# A nanobody on the surface of 8-oxo-dGTP diphosphatase

The surface this nanobody covers is a patchwork of strands, loops and a little helix, where two neighbouring leucines sit among alanines, prolines and several polar or charged side chains. It belongs to a bacterial 8-oxo-dGTP diphosphatase, an enzyme that breaks down an oxidised nucleotide before it can be built into DNA.

Target sequence: MSPKQTTNAIEVVAALIRRGDDFLICQRPAHKARGLLWEFAGGKVEAGENPTQALIRECREELAVTLQVGEAFMETTHAYPDITVHLTLFQAVIAQGDPQQLEHADLRWVRAEELPNYAFCPADAAIIRAIVARFSQS

Starting nanobody: QVQLVESGGGLVQAGGSLRLSCAASGFTSSIYAMAWFRRAPGKEREFVAAIILSNGRTFYTDSVKGRFTISRDHAKNTVSLQMNSLRPEDTAVYYCATLAGSTGELYWGQGTRVTVSA

Co-folded model of the target and the binder:
């Protein structure tokens, strides 16, 4: 039986990386919390970084790309049994590089209307609905 | 009531084989993936293998690739772990785990002990 963790809150930034009408989604590694669920690339803001610096660093580490980070798209807060996550999702495009699968179980470019077909982390549920509402073609 | 029932553990000689099984029941939503983790004495729990139930895609930690095979059984929400060419370092309590759809909740079984003797 796994030991119970106390609830903690963390600040996470993530990138809604767009290429044309497609968005990059990433599958979490199987061994991590919420493994094999889909997410947008990102991570925690480290000491001495602002959100833009954190996103650029994380995406270089995880994907081998350099982002151009735009405006915030949405913020959410979600309480998991083990941790509370405050997530800010920023719009972004790739300035340099092609995404490489350095840490994720899978990477995919998908249209906004396809997003509901993927099992995302629960913290992303409202974000997925907002992306579909804003970017789906009629 | 959510339940995960593991079976198939035991004592086996190095080079031997065991097949573990895990059946999940009581879930109100679809199970996205099922996985095996293990904990050796004095060590942290580590990932072993996983399978996505809808499409059968599998994932393995490097130390078991080529020796262990995770598969979906015909029974709903049931998976097996075929463990071949077992080594003493595979000795651990093996835990079944589920990832239940959009909830992101991880549920654990009680574990089944595997002992591999030299």
């Amino acid at each position: 039986m796994s030991p119970k963790q106390t609830t903690n809150a963390i600040e996470v930034v993530a990138a809604l990386i767009r290429r044309g009408d497609d968005f990059l989604i990433c599958q979490r590694p199987a061994h991590k919390a919420r493994g094999l669920l889909w997410e947008f690339a990102g991570g925690k803001v480290e000491a001495g970084e602002n959100p833009t610096q954190a996103l650029i660093r994380e995406c270089r580490e995880e994907l081998a790309v350099t982002l151009q980070v735009g405006e915030a798209f949405m913020e959410t807060t979600h309480a998991y049994p083990d941790i509370t996550v405050h997530l800010t999702l920023f719009q972004a495009v790739i300035a340099q590089g092609d995404p490489q699968q350095l840490e994720h179980a899978d990477l995919r470019w998908v249209r906004a209307e396809e997003l509901p077909n993927y099992a995302f982390c629960p913290a992303d549920a409202a974000i997925i609905r907002a992306i579909v509402a804003r970017f789906s073609q009629s | 009531q959510v339940q995960l029932v593991e079976s198939g553990g035991g004592l086996v000689q190095a080079g031997g084989s065991l097949r573990l099984s895990c059946a999940a029941s009581g879930f109100t939503s679809s199970i996205y993936a099922m996985a095996w983790f293990r904990r050796a004495p004095g060590k942290e729990r580590e990932f072993v293998a996983a399978i996505i139930l809808s499409n059968g895609r599998t994932f393995y930690t490097d130390s078991v690739k080529g020796r262990f095979t995770i598969s979906r059984d015909h029974a709903k929400n049931t998976v097996s772990l075929q463990m071949n060419s077992l080594r003493p370092e595979d000795t651990a309590v093996y835990y079944c785990a589920t990832l239940a759809g959009s909830t992101g909740e991880l549920y654990w079984g009680q574990g089944t002990r595997v002992t591999v003797s030299a």

All the structures and binding outcomes here are predictions, with no laboratory measurement behind them. Residues are numbered sequentially along each chain, rather than by an antibody scheme. Each mutant is made from, and compared with, the current lead, meaning the best design up to that point.

## Across the CDR loops

The first mutant combines F59V in CDR2 with S102L and T103N in CDR3, and its predicted binding is far weaker than the starting design's. In the starting complex, the binder's F59 rests against target L36 and A105, while its S102 and T103 only graze target P122. The mutant cannot be placed reliably on the target. Valine may be too short to cover the surface under the phenyl ring, but any of the three mutations could be responsible.

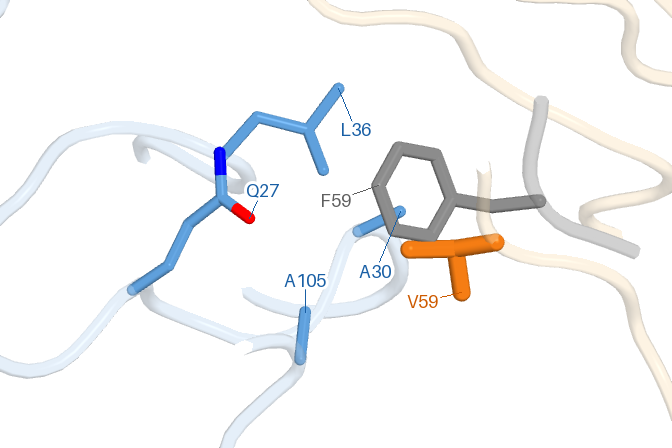
F59V near target Q27, A30, L36 and A105, with the old side chain in gray, the new one in orange and the target's residues in blue. In every panel, a dashed line is a polar contact in that particular model; the description keeps to bonds found in a majority of the models.

A33V, in CDR1, scores far below the starting design. The alanine makes light contact with target L36, and with valine no dependable binding arrangement emerges. A larger hydrophobic group beside a leucine can be helpful, but only if there is room, and this position probably has too little for a branched side chain.

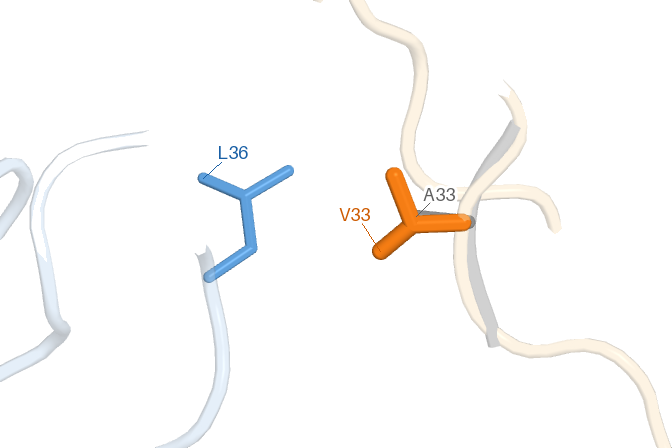
A33V beside target L36, with the mutant laid onto the starting pose.

Changing I52F and F59T in CDR2 together with G104Y in CDR3 gives a much poorer predicted binder. Originally I52 brushes target Q27 and L36, F59 lies against L36 and A105, and G104 skims R34 and L37. Afterwards the nanobody's position is uncertain. Two new rings could crowd the interface while threonine leaves a gap, though these effects cannot be separated.

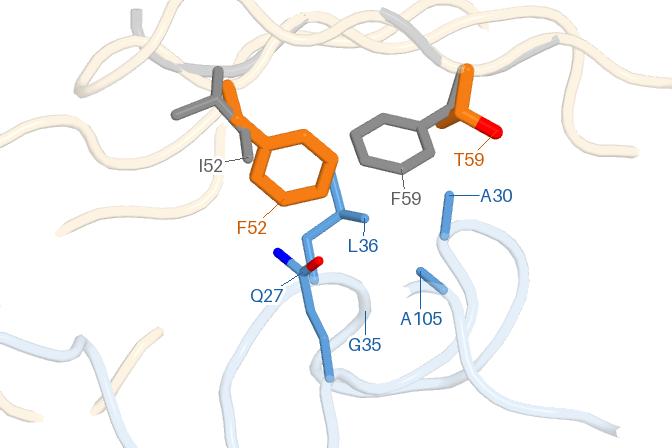
F59T and I52F on the starting pose, with target Q27, A30, G35, L36 and A105.

With S102G alone, predicted binding is far weaker. This CDR3 serine only just reaches target P122, yet the glycine version has no well-defined place on the target. So faint a contact does not explain the loss. One possibility is that glycine, with its greater backbone freedom, loosens the loop.

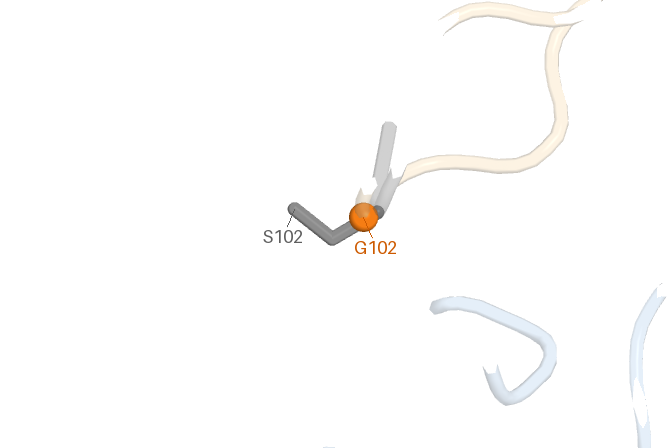
S102G on the starting pose, with no target residue close enough to be drawn.

Next is F59G, which also scores far below the starting design. The CDR2 ring that covers target L36 and A105 disappears entirely, and no convincing complex is found. This single mutation shows that position 59 matters in its own right, most likely because the ring buries nonpolar surface, although added flexibility could contribute.

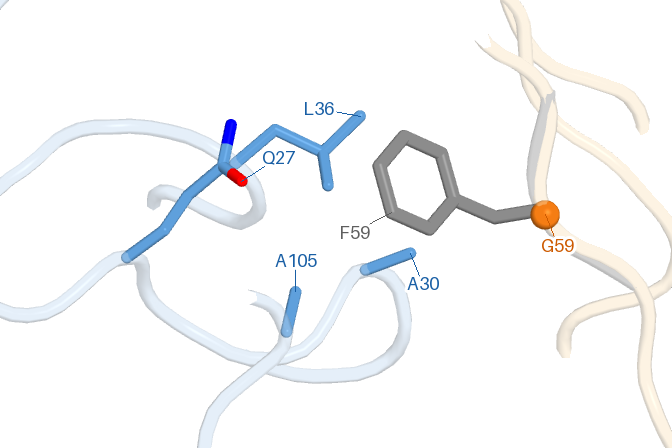
F59G on the starting pose, facing target Q27, A30, L36 and A105.

The CDR2 mutant I52S is a much poorer predicted binder. Isoleucine touches target Q27 and L36 only lightly, but with serine the binding mode becomes unclear. A small polar side chain may leave a hole in the hydrophobic surroundings of L36, or give less support to CDR2 itself.

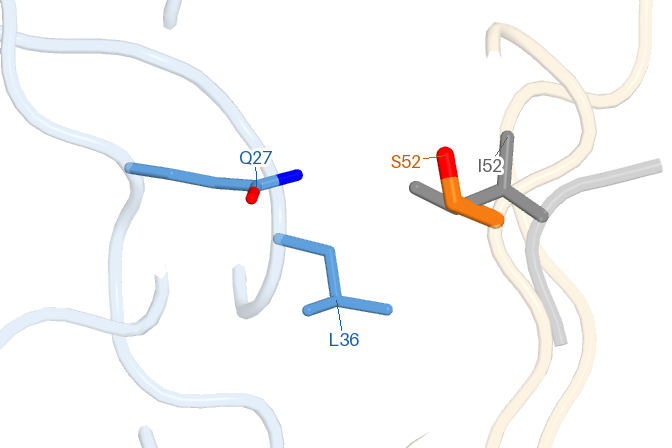
I52S laid onto the starting pose beside target Q27 and L36.

In CDR3, T103V makes predicted binding far weaker. The threonine has a glancing contact with target P122, and the valine mutant cannot be positioned with any certainty. The two side chains are nearly the same shape, with a methyl replacing a hydroxyl, so the hydroxyl may matter to the loop in a way the target contacts do not reveal. The starting design is still the current lead.

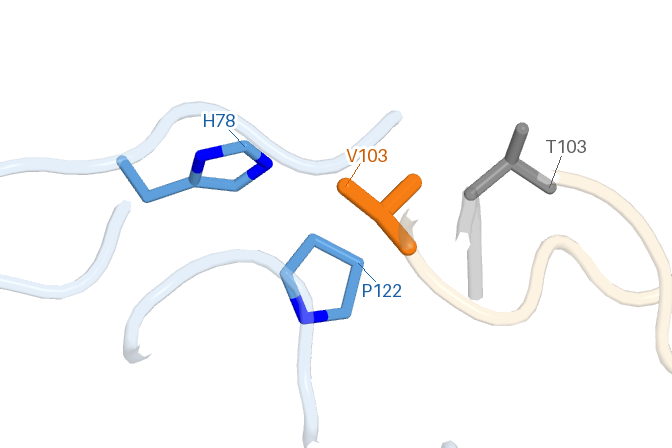
T103V on the starting pose, near target H78 and P122.

## The edges of CDR1 and CDR3

A mutant carrying S29Y and I31L in CDR1 and G101L in CDR3 scores above the starting design. Positions 29 and 31 have no lasting contact with the target before or after. Position 101 goes from none to a light touch on target A119, and over in CDR2 the binder's R57 gains a hydrogen bond to target Q27.

Leucine could add a little nonpolar contact or restrain CDR3, and the new hydrogen bond suggests a small change in how the nanobody sits. No single mutation can take the credit. All three are carried forward, and this mutant becomes the current lead.

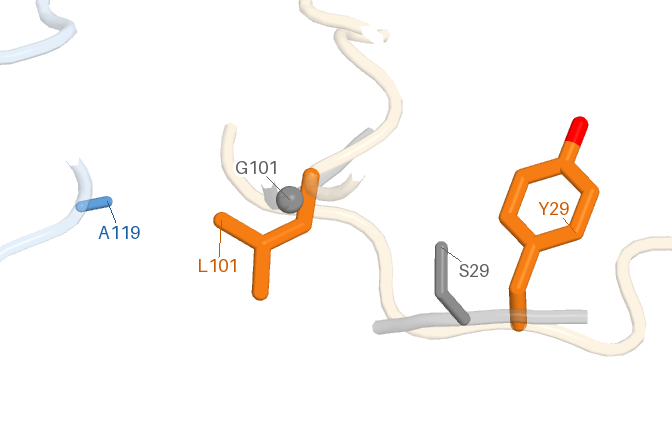
G101L and S29Y, shown with target A119.

## Around target L36 and L37

L99S, in CDR3, is a far poorer predicted binder than the new lead. The binder's L99 nestles against target L37, whereas the serine mutant finds no clear footing. Two leucines in contact shield each other from water, and serine is probably too short and too polar to do that job.

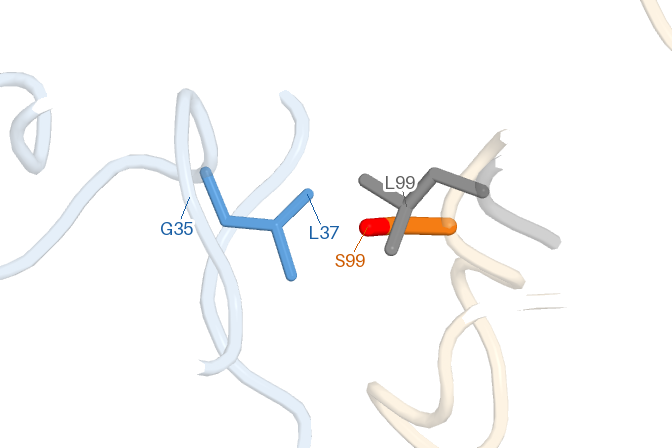
L99S next to target G35 and L37.

A33V, now made in the current lead, scores far below it. As before, alanine lightly touches target L36 and valine leaves the complex unresolved. The same result in two backgrounds supports the idea that space at position 33 is tight.

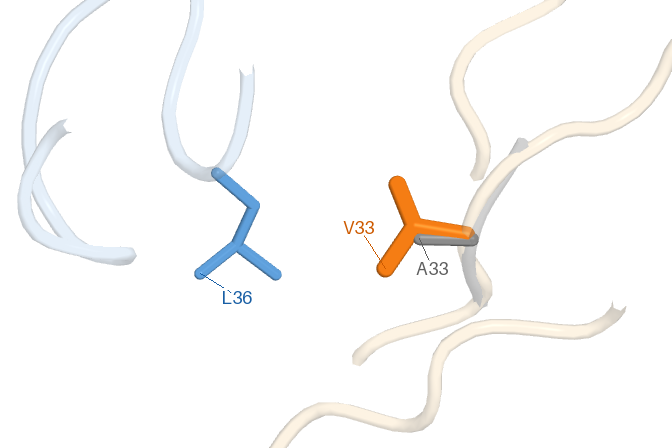
A33V laid onto the current lead's pose beside target L36.

Predicted binding is also much weaker with Y32W in CDR1. The tyrosine lies against target L36, L37 and A119 and forms a hydrogen bond to the backbone of L36. With tryptophan, there is no trustworthy arrangement to inspect. Tryptophan is still aromatic, but it is larger and has no hydroxyl, so it probably cannot reproduce the same combination of packing and hydrogen bonding.

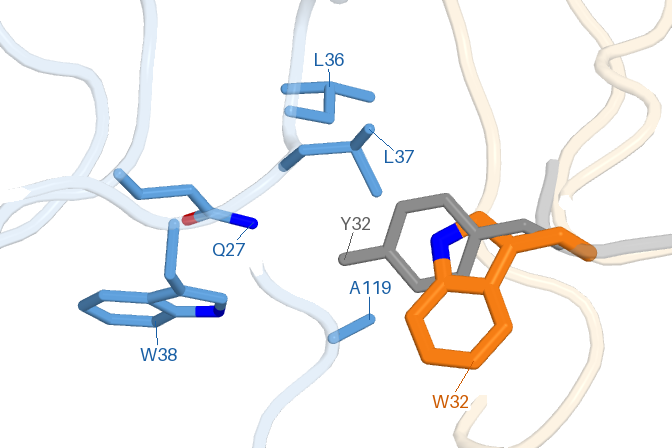
Y32W on the current lead's pose, among target Q27, L36, L37, W38 and A119.

The combination of A50T and F59P in CDR2 with L99G in CDR3 scores far below the current lead. In the lead, A50 grazes target L36, F59 presses on that same leucine, and L99 meets L37. The mutant has no settled orientation. It removes side chains that cover both target leucines, and proline may also distort the backbone, but each mutation's share is unknown.

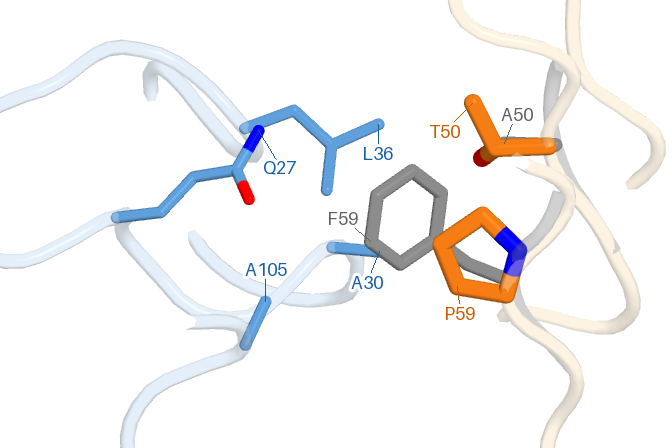
F59P and A50T on the current lead's pose, with target Q27, A30, L36 and A105.

A33M, F59Y and G104W, one in each CDR, together make a much poorer predicted binder. Beforehand, A33 lightly meets target L36, F59 sits against it, and G104 brushes R34, L37 and P122. All three replacements are larger, and their contacts cannot be assigned reliably. Crowding is a plausible cause, though the modest F59Y change cannot be judged apart from its companions.

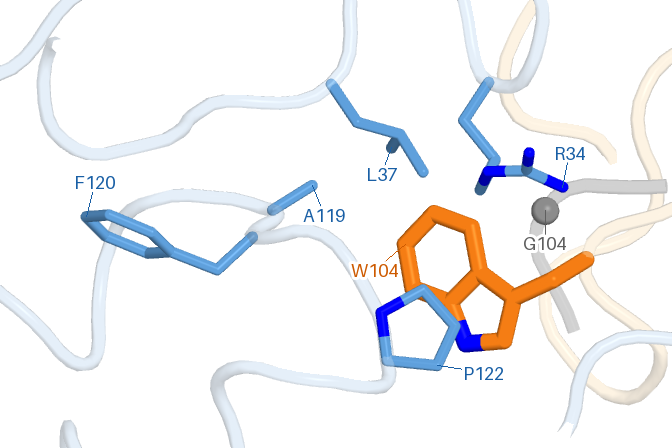
G104W on the current lead's pose, near target R34, L37, A119, F120 and P122.

With L99M, predicted binding is far weaker. Leucine's contact with target L37 gives way to a complex too uncertain to interpret. Methionine is hydrophobic and similar in size, but unbranched and more flexible. Taken with L99S, this suggests that position 99 depends on leucine's shape as well as its nonpolar character.

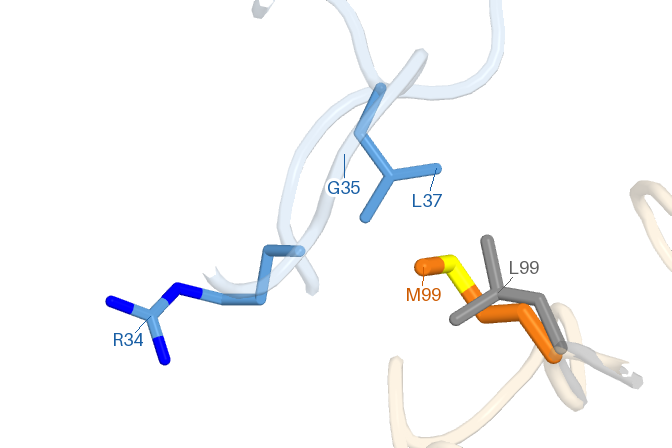
L99M beside target R34, G35 and L37.

The CDR3 mutant with L99I, L101W and G104Q scores far below the current lead. The original L99 leans on target L37, L101 just reaches A119, and G104 skims R34, L37 and P122. No clear binding mode survives the changes. Isoleucine moves the branch point closer to the backbone and the other two mutations add bulk, any of which might disturb the loop's fit. The current lead stays as it is.

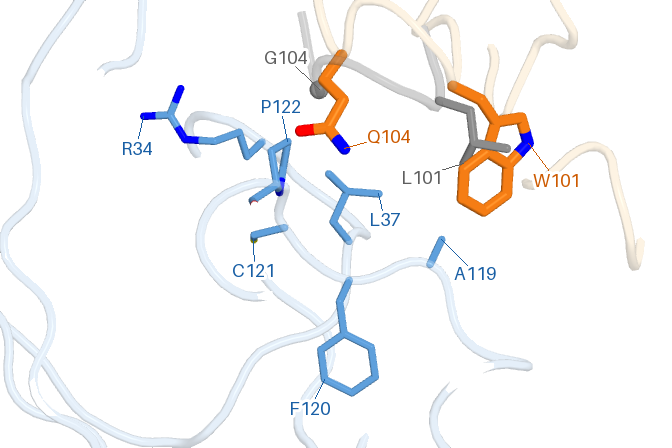
G104Q and L101W on the current lead's pose, with target R34, L37, A119, F120, C121 and P122.

## Loop positions at the periphery

A100V, in CDR3, gives stronger predicted binding. Neither alanine nor valine keeps a consistent contact with the target, so the contacts do not explain the gain. Valine may steady the loop between L99 and L101, since its branched side chain limits backbone motion. The mutation is kept in the current lead.

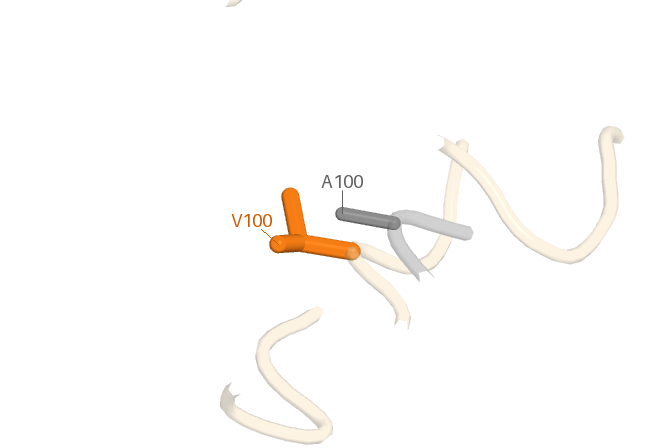
A100V, with no target residue near enough to appear.

Y29S returns a CDR1 position to its starting residue, and the result is a better predicted binder than the current lead. Neither side chain engages the target steadily, but the binder's R57 now rests against target D106, as it does in the starting design. Any link between the two sites is presumably indirect. The tyrosine is evidently unnecessary in this background, and the serine version becomes the current lead.

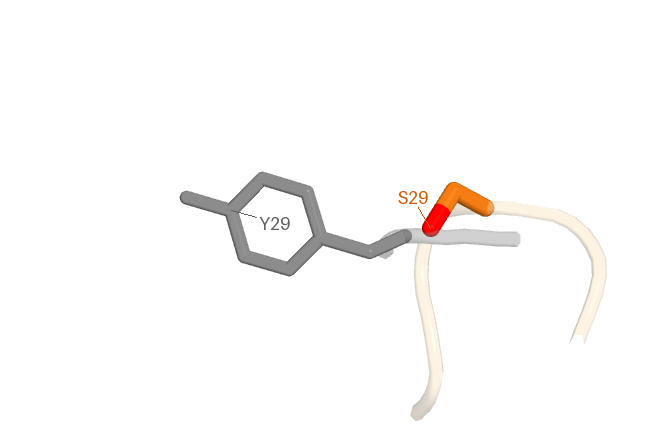
Y29S, with the earlier binder laid onto the new pose and no target residue close enough to be drawn.

S102Y, in CDR3, scores below the current lead and is not kept. Tyrosine grazes target P122 just as serine does, so the large ring brings no extra packing, while the binder's R57 loses its close fit against target D106. The added bulk may shift the nanobody a little. The setback is milder than that of S102G, and together they suggest that serine suits the loop's local shape.

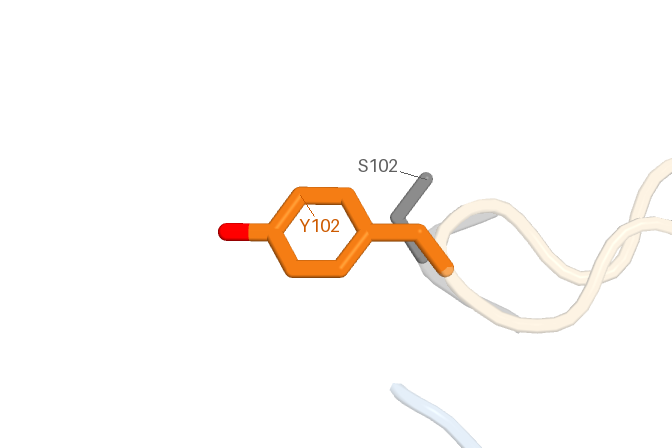
S102Y, with no target residue within drawing distance.

## The whole interface

The best design overall is the one produced by Y29S. It differs from the start by I31L, A100V and G101L, its predicted binding is far stronger, and its interface is modelled with confidence.

Final nanobody: QVQLVESGGGLVQAGGSLRLSCAASGFTSSLYAMAWFRRAPGKEREFVAAIILSNGRTFYTDSVKGRFTISRDHAKNTVSLQMNSLRPEDTAVYYCATLVLSTGELYWGQGTRVTVSA

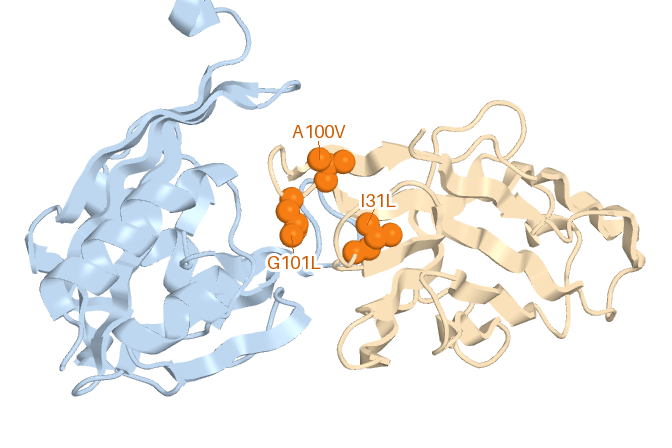
The final complex, with the target in pale blue, the binder in pale orange and the side chains that differ from the start as orange spheres.

## What this target wants from a binder

The predictions favor a closely fitted, mostly hydrophobic cover over target L36 and L37. On the binder, that means tyrosine at 32, contacting both leucines and A119 and hydrogen bonding to the L36 backbone. It also means phenylalanine at 59, lying over target A30, L36 and A105, and leucine at 99 against L37. Similar chemistry is not enough at 32 or 99, where tryptophan and methionine respectively make predicted binding far weaker.

Around this centre, the binder's F47 meets target A30 and H31, and its E105 lies against target P81. Its R57 forms a salt bridge with target D106 and a hydrogen bond with Q27, despite the nearby positive charge of target R108. These three binder positions are never mutated, so their roles rest on the modelled structure alone.

Light contact does not mean freedom to change. The predictions favor keeping the binder's small A33, hydrophobic I52 and hydroxyl-bearing S102 and T103. Keeping A50 and G104 is prudent too, although their replacements appear only alongside other mutations. The predicted gains come from positions with little or no target contact, with serine at 29, valine at 100 and the jointly introduced leucines at 31 and 101. The changes to avoid are those that strip, reshape or crowd the side chains around the target's two leucines.